# Side-chain changes at a minibinder interface with Crp

The target was the DNA-binding transcriptional dual regulator Crp from Chloroflexota.

Target sequence: MHLEKCKDVLRSGTLFRDLNEIYLDLVLMVCEEVTYSAGEVIFRQGDPGDALYIIASGAVDIVLEPNQAADPPLVIASLEQYATFGETILIEEGHRTATARCRVPTTLLRVPGERMVQLTNDYPEIGFCIMRSMAAELTQKLNLANMNLRAHMSAAASPVPE

Starting minibinder sequence: DDDDDDDDDDKEKYRKILKKIEKKNDEYVEELEKIKKKGDEDAYDKAVKKVYKEAWDRIDKYKDEVSYHNFTALKKKGYKQLVIKIRALN

In silico complex, binder last:
């Protein structure tokens, strides 16, 4: 993917879109392009978080692995072009809470977490813009989760017959 | 000789290191300009990505040669200057 296309992906993504052009170039400095085939796993639930990702093209399913091996995995989100995932590494070190799997051939921008944290510390203006955008994105994800929980509680009041 | 004295304070070390960073940034930009003039856009894009990685790693290795405060200033000026100069090529 050409550098100008990479920069367009950063501009179009929710996490970096409020950055000015110089700050976008600084983020581009630490990015890498990675590609996956359909069905490939980007990271598994329980893996140490080491990067965040932006979808340049393709689609990624966010999957909760079952507690019991007989149960099917639960797709909790289907992410499309320009969506960001794995961004919680910017808040706290930790392990992935879900599996990320490519539904189709997918090209990602990978942002190493250590370098992104260094960059936000060196340029507080970048850090502020990113944290504000991330807070908005996480709030939206929480609202969707609350709506799904409400729907589940409604379905539980009228259980599906075996 | 006086400018290369080991008795230099943190500020003098900062200035010497910044000059080295700026000189290397100029060398990177000169090489990128030569590659850009050849007209191979893929080669140029790969060269820019390589320069970004090399510059980040090179500046980071000065971490313990100055105070934390001045190392942060080195990174801030060094990275920003490089991206501005590369942007000017385009």
């Amino acid at each position: 993917m050409h550098l100008e296309k990479c920069k367009d992906v950063l501009r179009s993504g929710t996490l970096f879109r409020d950055l000015n052009e110089i700050y976008l170039d600084l983020v581009l400095m630490v990015c890498e392009e990675v590609t996956y085939s359909a069905g490939e796993v980007i990271f598994r639930q329980g893996d140490p978080g080491d990067a965040l990702y932006i979808i340049a093209s393709g689609a990624v399913d966010i999957v909760l692995e079952p507690n019991q091996a007989a149960d099917p995995p639960l797709v909790i989100a289907s992410l499309e072009q320009y969506a960001t995932f794995g961004e919680t590494i910017l808040i706290e070190e930790g392990h992935r809470t879900a599996t990320a799997r490519c539904r189709v051939p997918t090209t990602l921008l990978r942002v190493p977490g250590e370098r992104m944290v260094q960059l936000t510390n060196d340029y507080p203006e970048i850090g502020f813009c990113i944290m504000r955008s991330m807070a908005a994105e996480l709030t939206q994800k929480l609202n969707l989760a609350n709506m799904n929980l409400r729907a589940h509680m409604s379905a539980a009041a009228s259980p599906v017959p075996e | 000789d006086d400018d290369d004295d080991d008795d230099d304070d943190d500020k003098e070390k900062y200035r010497k290191i910044l000059k080295k960073i700026e000189k290397k940034n100029d060398e990177y930009v000169e090489e990128l300009e030569k590659i850009k003039k050849k007209g191979d856009e893929d080669a140029y894009d790969k060269a820019v990505k390589k320069v970004y990685k090399e510059a980040w790693d090179r500046i980071d290795k000065y971490k313990d040669e100055v105070s934390y405060h001045n190392f942060t200033a080195l990174k801030k000026k060094g990275y920003k200057q490089l991206v501005i100069k590369i942007r000017a090529l385009n």

All structures and outcomes described here come from computation, not from laboratory measurement.

## The central patch and its border at target Asp122

The first mutant changed tryptophan 56 to leucine in binder helix 2 and was predicted to bind better than the starting design. The tryptophan had rested against target Met29, Val30, Arg115 and Gln118. Leucine gave up Gln118 but kept the others, and binder Asp60 gained a salt bridge with target Arg115. The smaller side chain may have covered the nonpolar patch while leaving room for this charge pair. The change was carried forward, and the mutant became the incumbent, the design on which further changes were made and judged.

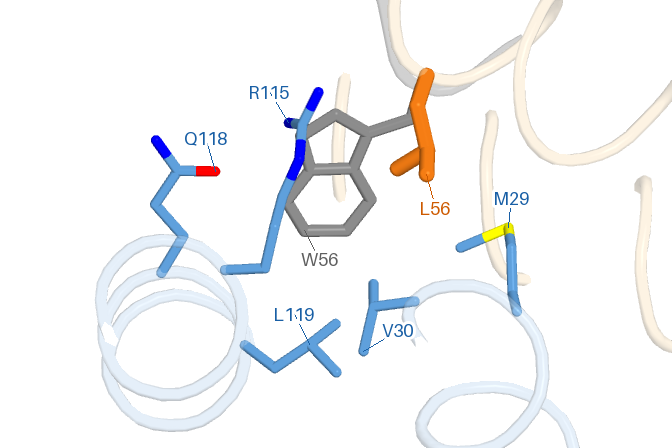
Tryptophan 56 to leucine, with the old side chain in gray, the new one in orange, and target Met29, Val30, Arg115, Gln118 and Leu119 in blue. Dashes in these pictures mark polar contacts in a single prediction; the text counts only contacts that most of the models share.

Changing threonine 72 to arginine in binder helix 3 was predicted to be harmless but of no clear benefit. Threonine had lain against target Asp122, whereas arginine formed a salt bridge with it and a hydrogen bond to the backbone of target Asn121. Binder Lys75 meanwhile lost its packing against Asp122, which may have offset the gain. Thr72 was retained.

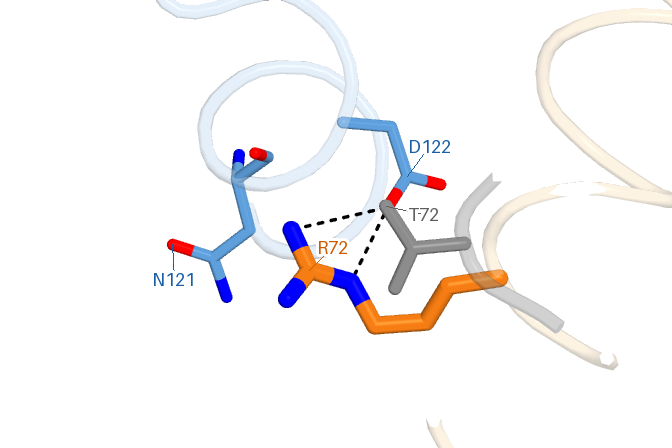
Threonine 72 to arginine, beside target Asn121 and Asp122.

## The acidic patch at target Glu21 and Asp25

The mutant carrying arginine 87 to phenylalanine, in binder helix 3, was predicted to bind far worse than the incumbent. Arginine had packed against target Glu21 and formed salt bridges with Glu21 and Asp25, although it also lay near the positive charge of target Lys7. Phenylalanine only grazed Lys7 and Asp25. Losing the attraction to the acidic residues apparently outweighed any relief from repulsion.

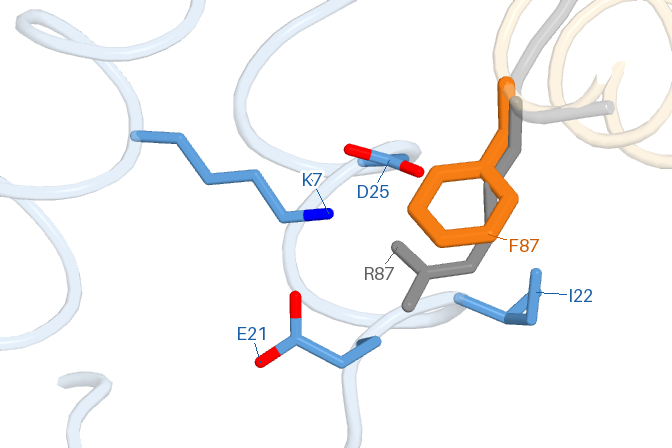
Arginine 87 to phenylalanine, with target Lys7, Glu21, Ile22 and Asp25.

Changing arginine 87 to tyrosine was also predicted to be very harmful. The ring settled against target Glu21 and Ile22, but a neutral side chain could not reproduce the salt bridges. Packing alone seemed a poor substitute for complementary charge here, and the binder kept Arg87.

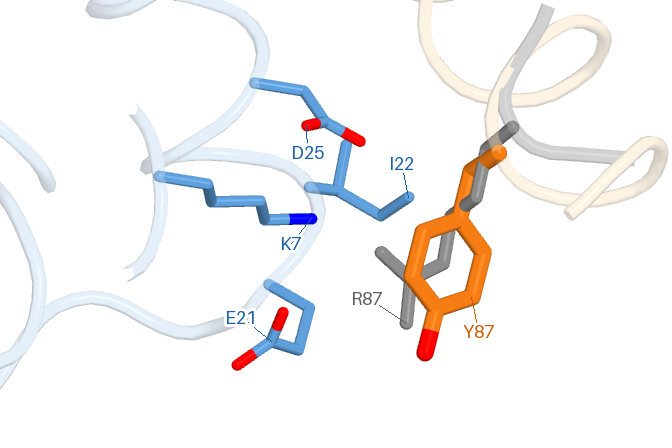
Arginine 87 to tyrosine, with target Lys7, Glu21, Ile22 and Asp25.

## Binder helix 2 along the target's N-terminus and central patch

With valine 48 changed to phenylalanine, the design was predicted to bind far worse. Valine had sat against target Leu3. The mutant adopted a different pose, in which phenylalanine instead met target Met29, Val30 and Arg115. The ring was probably too bulky for the original site, so its new contacts reflected a displaced binder.

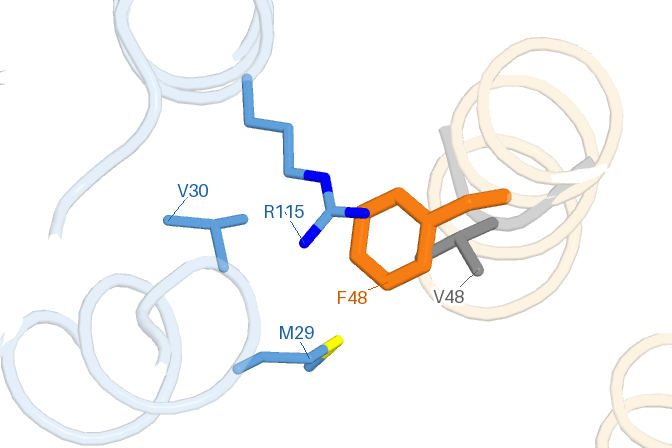
Valine 48 to phenylalanine, with the old binder laid onto the new pose and target Met29, Val30 and Arg115 shown.

A charge reversal at the next binder position, lysine 49 to glutamate, was predicted to be harmful. In the incumbent, lysine hydrogen-bonded to the backbone of target Met1, lay along Leu3 and formed a salt bridge with Glu33. Glutamate kept only a marginal contact with Met1. A shorter, negative side chain cannot pair with Glu33 or donate a hydrogen bond as lysine does, which plausibly explained the decline.

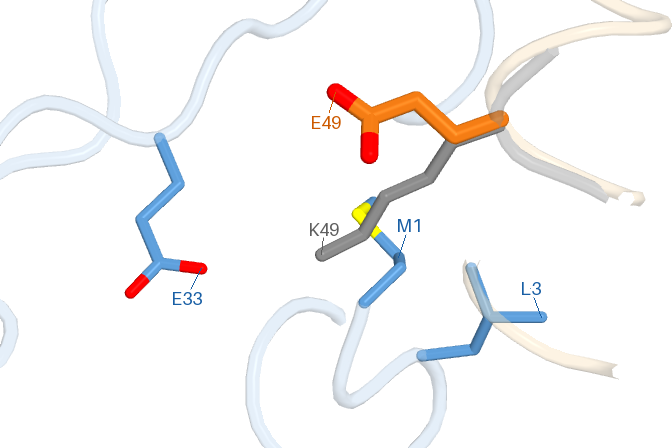
Lysine 49 to glutamate, near target Met1, Leu3 and Glu33.

The leucine 56 to tyrosine mutant was predicted to bind far worse than the incumbent. Tyrosine preserved the packing against target Met29, Val30 and Arg115 and added a hydrogen bond to Gln118. Binder Tyr52 and Arg87 also gained packing against target Leu28 and Asp25, respectively. However, binder Asp60 lost its salt bridge with target Arg115, and the positive charge of binder Lys53 came close to that arginine. The Asp60 bridge had also been absent with tryptophan, suggesting that an aromatic ring here disturbed charge pairing around Arg115 at a cost the extra contacts did not repay.

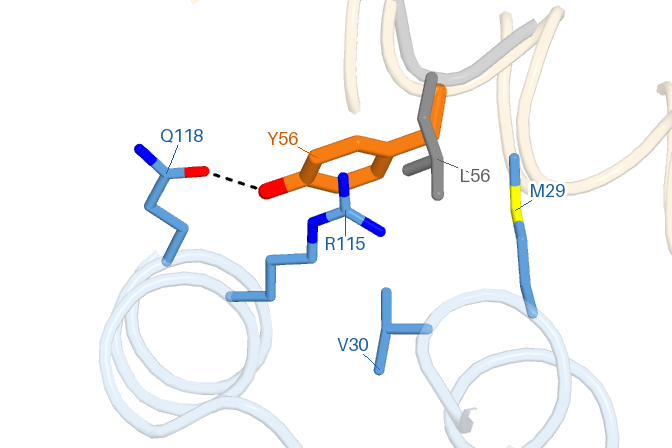
Leucine 56 to tyrosine, with target Met29, Val30, Arg115 and Gln118.

Changing aspartate 45 to glutamate was predicted to be harmful. Both side chains packed against target His2 and Leu3 and hydrogen-bonded to the Leu3 backbone, but only aspartate also hydrogen-bonded to His2. Since the charge was unchanged, the extra methylene group probably placed the carboxylate less well against the target's N-terminal segment.

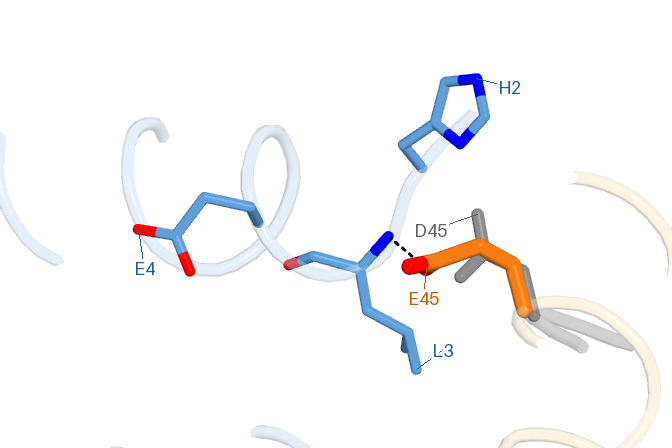
Aspartate 45 to glutamate, beside target His2, Leu3 and Glu4.

When leucine 56 was changed to asparagine, the design was predicted to bind far worse. No reliable pose emerged, so the new contacts could not be assessed. Asparagine is close to leucine in size but polar, and was presumably ill suited to covering target Met29 and Val30. Together with the aromatic residues tried here, it pointed to a preference for a medium-sized aliphatic side chain. Leu56 stayed in the incumbent.

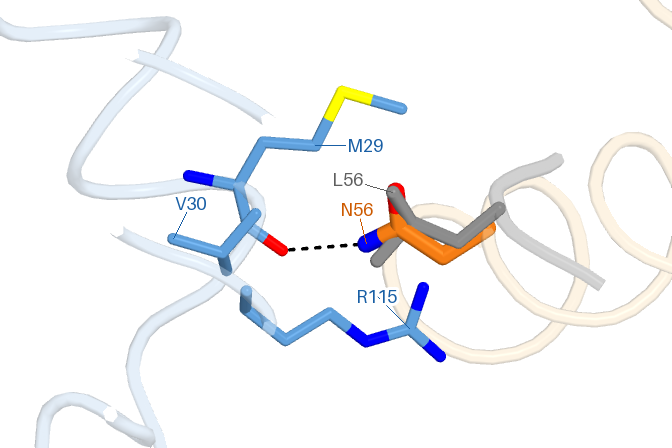
Leucine 56 to asparagine, with target Met29, Val30 and Arg115.

## Charge pairs at target Glu21, Asp25 and Arg115

Changing arginine 87 to tryptophan was predicted to be very harmful. The binder could not be placed on the target with confidence. Like phenylalanine and tyrosine, tryptophan offered no positive charge to target Glu21 and Asp25, a likely common cause for the results with all three rings.

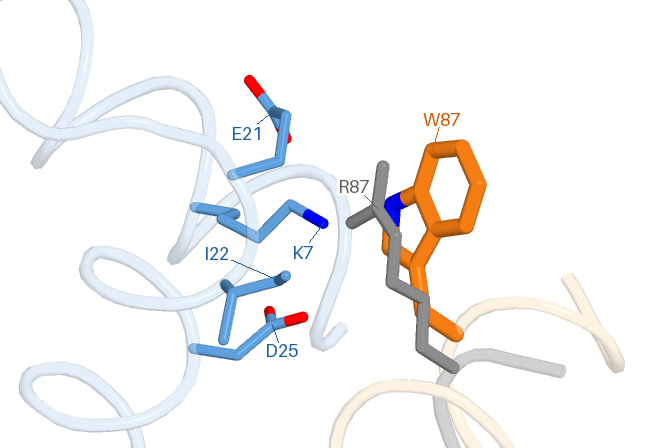
Arginine 87 to tryptophan, with target Lys7, Glu21, Ile22 and Asp25.

The aspartate 60 to asparagine mutant, in binder helix 2, was predicted to bind worse. The salt bridge with target Arg115 gave way to a glancing contact. Because asparagine has nearly the shape of aspartate without its charge, this comparison supported the inference that the charge pair itself contributed to the interface.

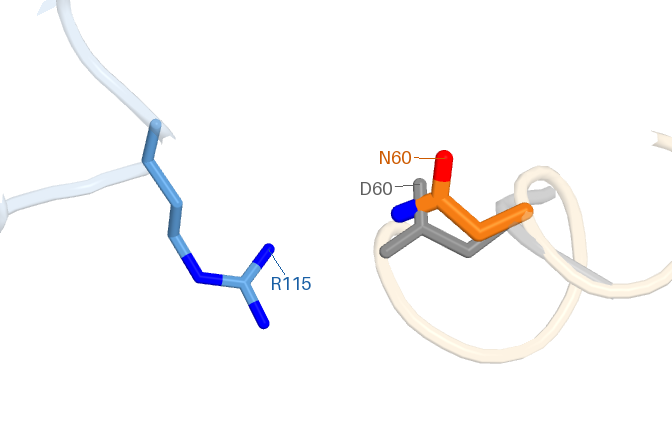
Aspartate 60 to asparagine, beside target Arg115.

With arginine 87 changed to glutamate, the design was predicted to bind far worse. Its pose was too uncertain to interpret. In the incumbent's arrangement, the new carboxylate would have faced target Glu21 and Asp25, probably turning attraction into repulsion. Any benefit from nearby target Lys7 appeared insufficient, and the incumbent stood.

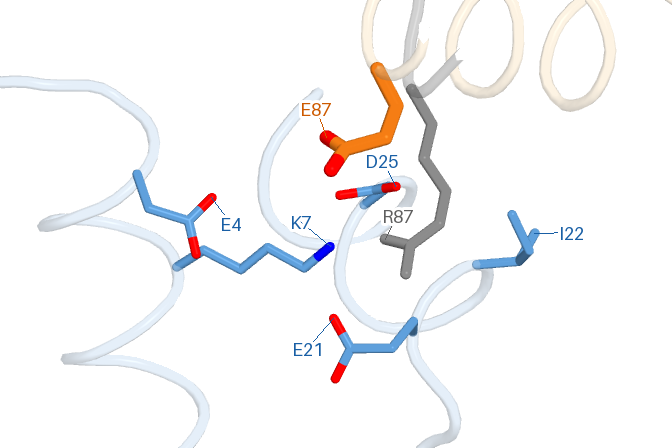
Arginine 87 to glutamate, with target Glu4, Lys7, Glu21, Ile22 and Asp25.

## The flanks at target Tyr123, Leu3 and Asp122

Changing lysine 80 to tyrosine in binder helix 3 was predicted to be harmful. Lysine had packed against target Ile22 while its backbone hydrogen-bonded to target Tyr123. The new ring touched both residues, but that hydrogen bond disappeared. Elsewhere, binder Asp42 gained packing and a hydrogen bond with target His2. Binder Lys75 exchanged its packing and salt bridge at target Asp122 for contact with Gln118, and binder Arg87 lost its bridge to target Glu21. Accommodating the ring may have shifted the interface enough to break these charge pairs.

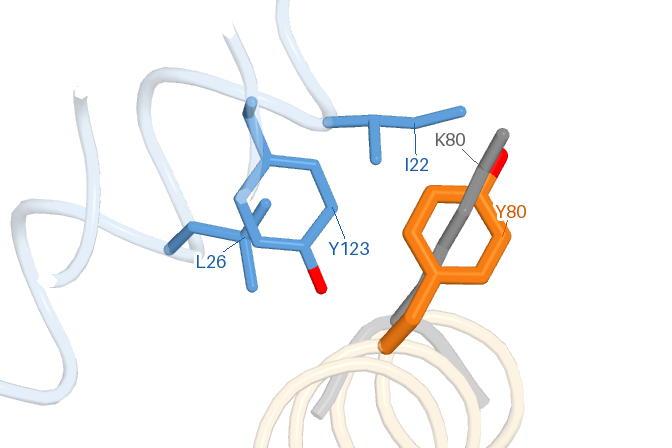
Lysine 80 to tyrosine, near target Ile22, Leu26 and Tyr123.

The valine 48 to glutamate mutant was predicted to bind far worse. It yielded no dependable model of the complex. Valine had provided a compact nonpolar partner for target Leu3, and burying a carboxylate there would probably be costly. Alongside the phenylalanine result, this suggested that the site was intolerant of both bulk and negative charge.

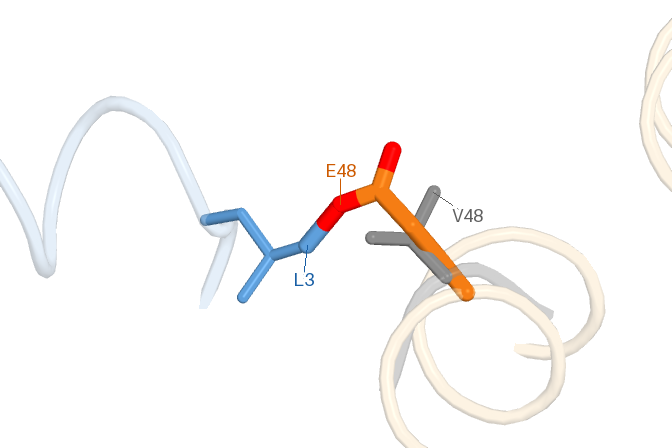
Valine 48 to glutamate, with target Leu3.

Changing lysine 75 to arginine in binder helix 3 was predicted to be helpful. Lysine had both packed against target Asp122 and formed a salt bridge with it. Arginine preserved the bridge and packed against target Gln118 instead. In addition, binder Tyr79 gained a hydrogen bond to target Arg115, and binder Val83 reached target Met29. The longer side chain, with its broad guanidinium group, may have maintained the charge pair while letting the helix settle more favorably. This mutant became the incumbent, carrying Leu56 and Arg75 forward.

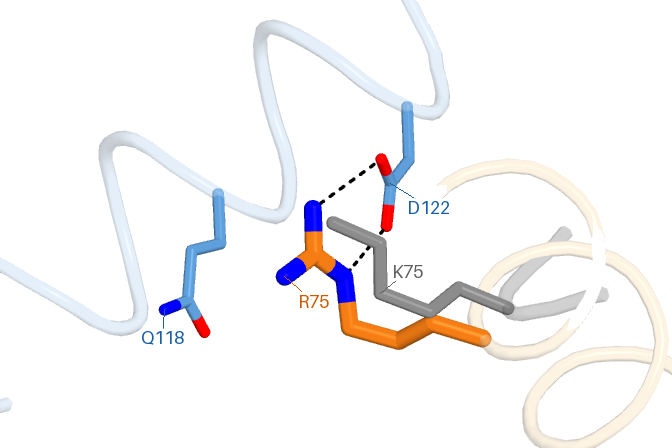
Lysine 75 to arginine, beside target Gln118 and Asp122.

On that background, lysine 80 to leucine was predicted to be neutral. In this incumbent the lysine packed only against target Tyr123, and leucine did the same, although binder Val83 lost its contact with target Met29. The positive charge at position 80 therefore seemed dispensable, with an aliphatic chain sufficient for the contact. The change offered no advantage and was not kept.

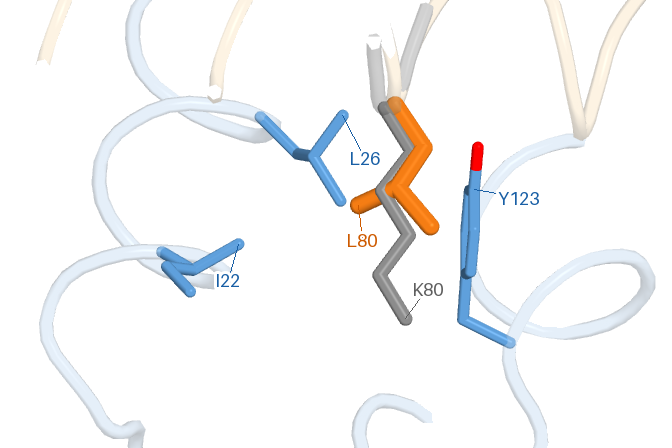
Lysine 80 to leucine, near target Ile22, Leu26 and Tyr123.

## Packing around target Met29

The tyrosine 52 to leucine mutant, in binder helix 2, was predicted to bind far worse than the incumbent. Leucine still lay against target Met29, as tyrosine had, while binder Ile84 lost its packing against target Ile22. These contacts did not readily explain so large an effect. The broad aromatic ring may have covered the methionine or supported the binder's helices in a way that leucine could not.

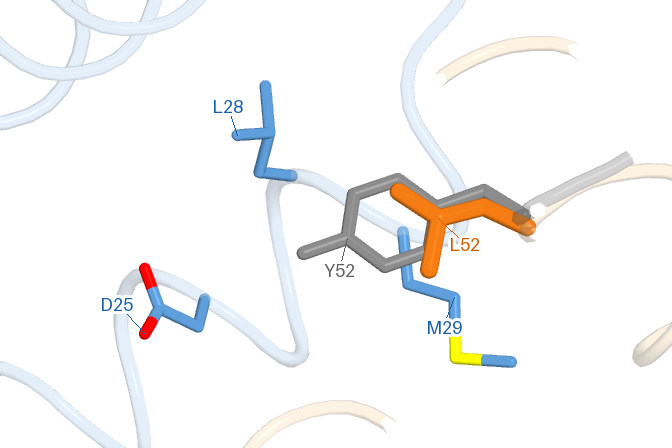
Tyrosine 52 to leucine, with target Asp25, Leu28 and Met29.

Changing valine 83 to methionine in binder helix 3 was predicted to be very harmful. Methionine retained valine's contacts with target Asp25, Leu26 and Met29 and extended to Ile22, and binder Asp57 gained a salt bridge with target Arg115. However, binder Ile84 lost contact with target Ile22, and binder Arg87 lost its bridge to target Glu21. The longer side chain probably crowded a site that valine already filled, at the expense of its neighbors.

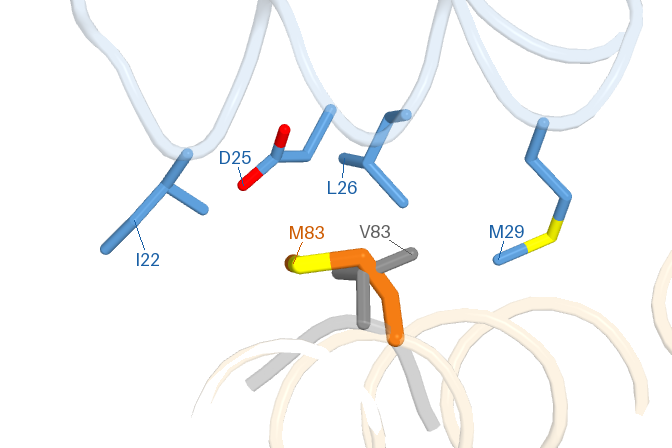
Valine 83 to methionine, with target Ile22, Asp25, Leu26 and Met29.

## The whole interface

The best design combined tryptophan 56 to leucine with lysine 75 to arginine. It was predicted to bind far better than the starting design, and its interface was modelled with confidence.

Final minibinder sequence: DDDDDDDDDDKEKYRKILKKIEKKNDEYVEELEKIKKKGDEDAYDKAVKKVYKEALDRIDKYKDEVSYHNFTALRKKGYKQLVIKIRALN

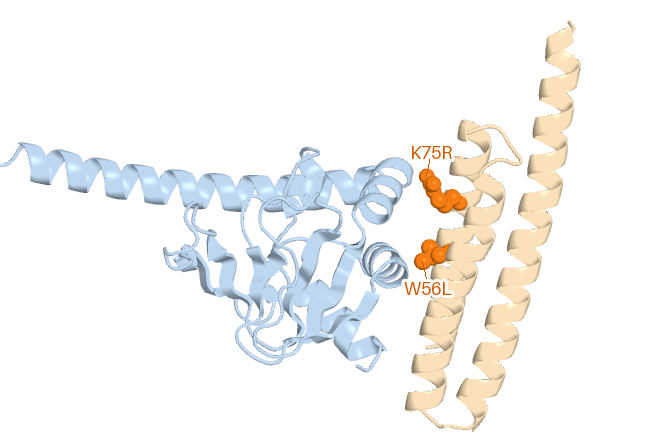
The final complex, with the target in pale blue, the binder in pale orange, and the changed side chains, Leu56 and Arg75, as orange spheres.

The predictions favored a closely fitted nonpolar center. Around target Met29, this meant a medium-sized aliphatic residue at binder position 56, tyrosine rather than leucine at 52, and a compact valine at 83. Valine also suited binder position 48, against target Leu3. Binder Lys76, Tyr79 and Ile84 made further contacts, but their importance was not tested.

Around that center, the predictions favored polar side chains of matching charge and reach. Binder Arg87 paired with target Glu21 and Asp25, binder Arg75 with target Asp122, binder Asp60 with target Arg115, and binder Lys49 with target Glu33. The short carboxylate of binder Asp45 suited target His2 and the Leu3 backbone. There was more latitude at binder position 72, which accepted threonine or arginine, and at 80, which accepted lysine or leucine.

By the same predictions, a binder should avoid aromatic rings at positions 48, 56, 80 and 87, longer side chains at 45 and 83, polar replacements at 48 and 56, and loss or reversal of charge at 49, 60 and 87. Added contacts were not favored when they came at the expense of established salt bridges.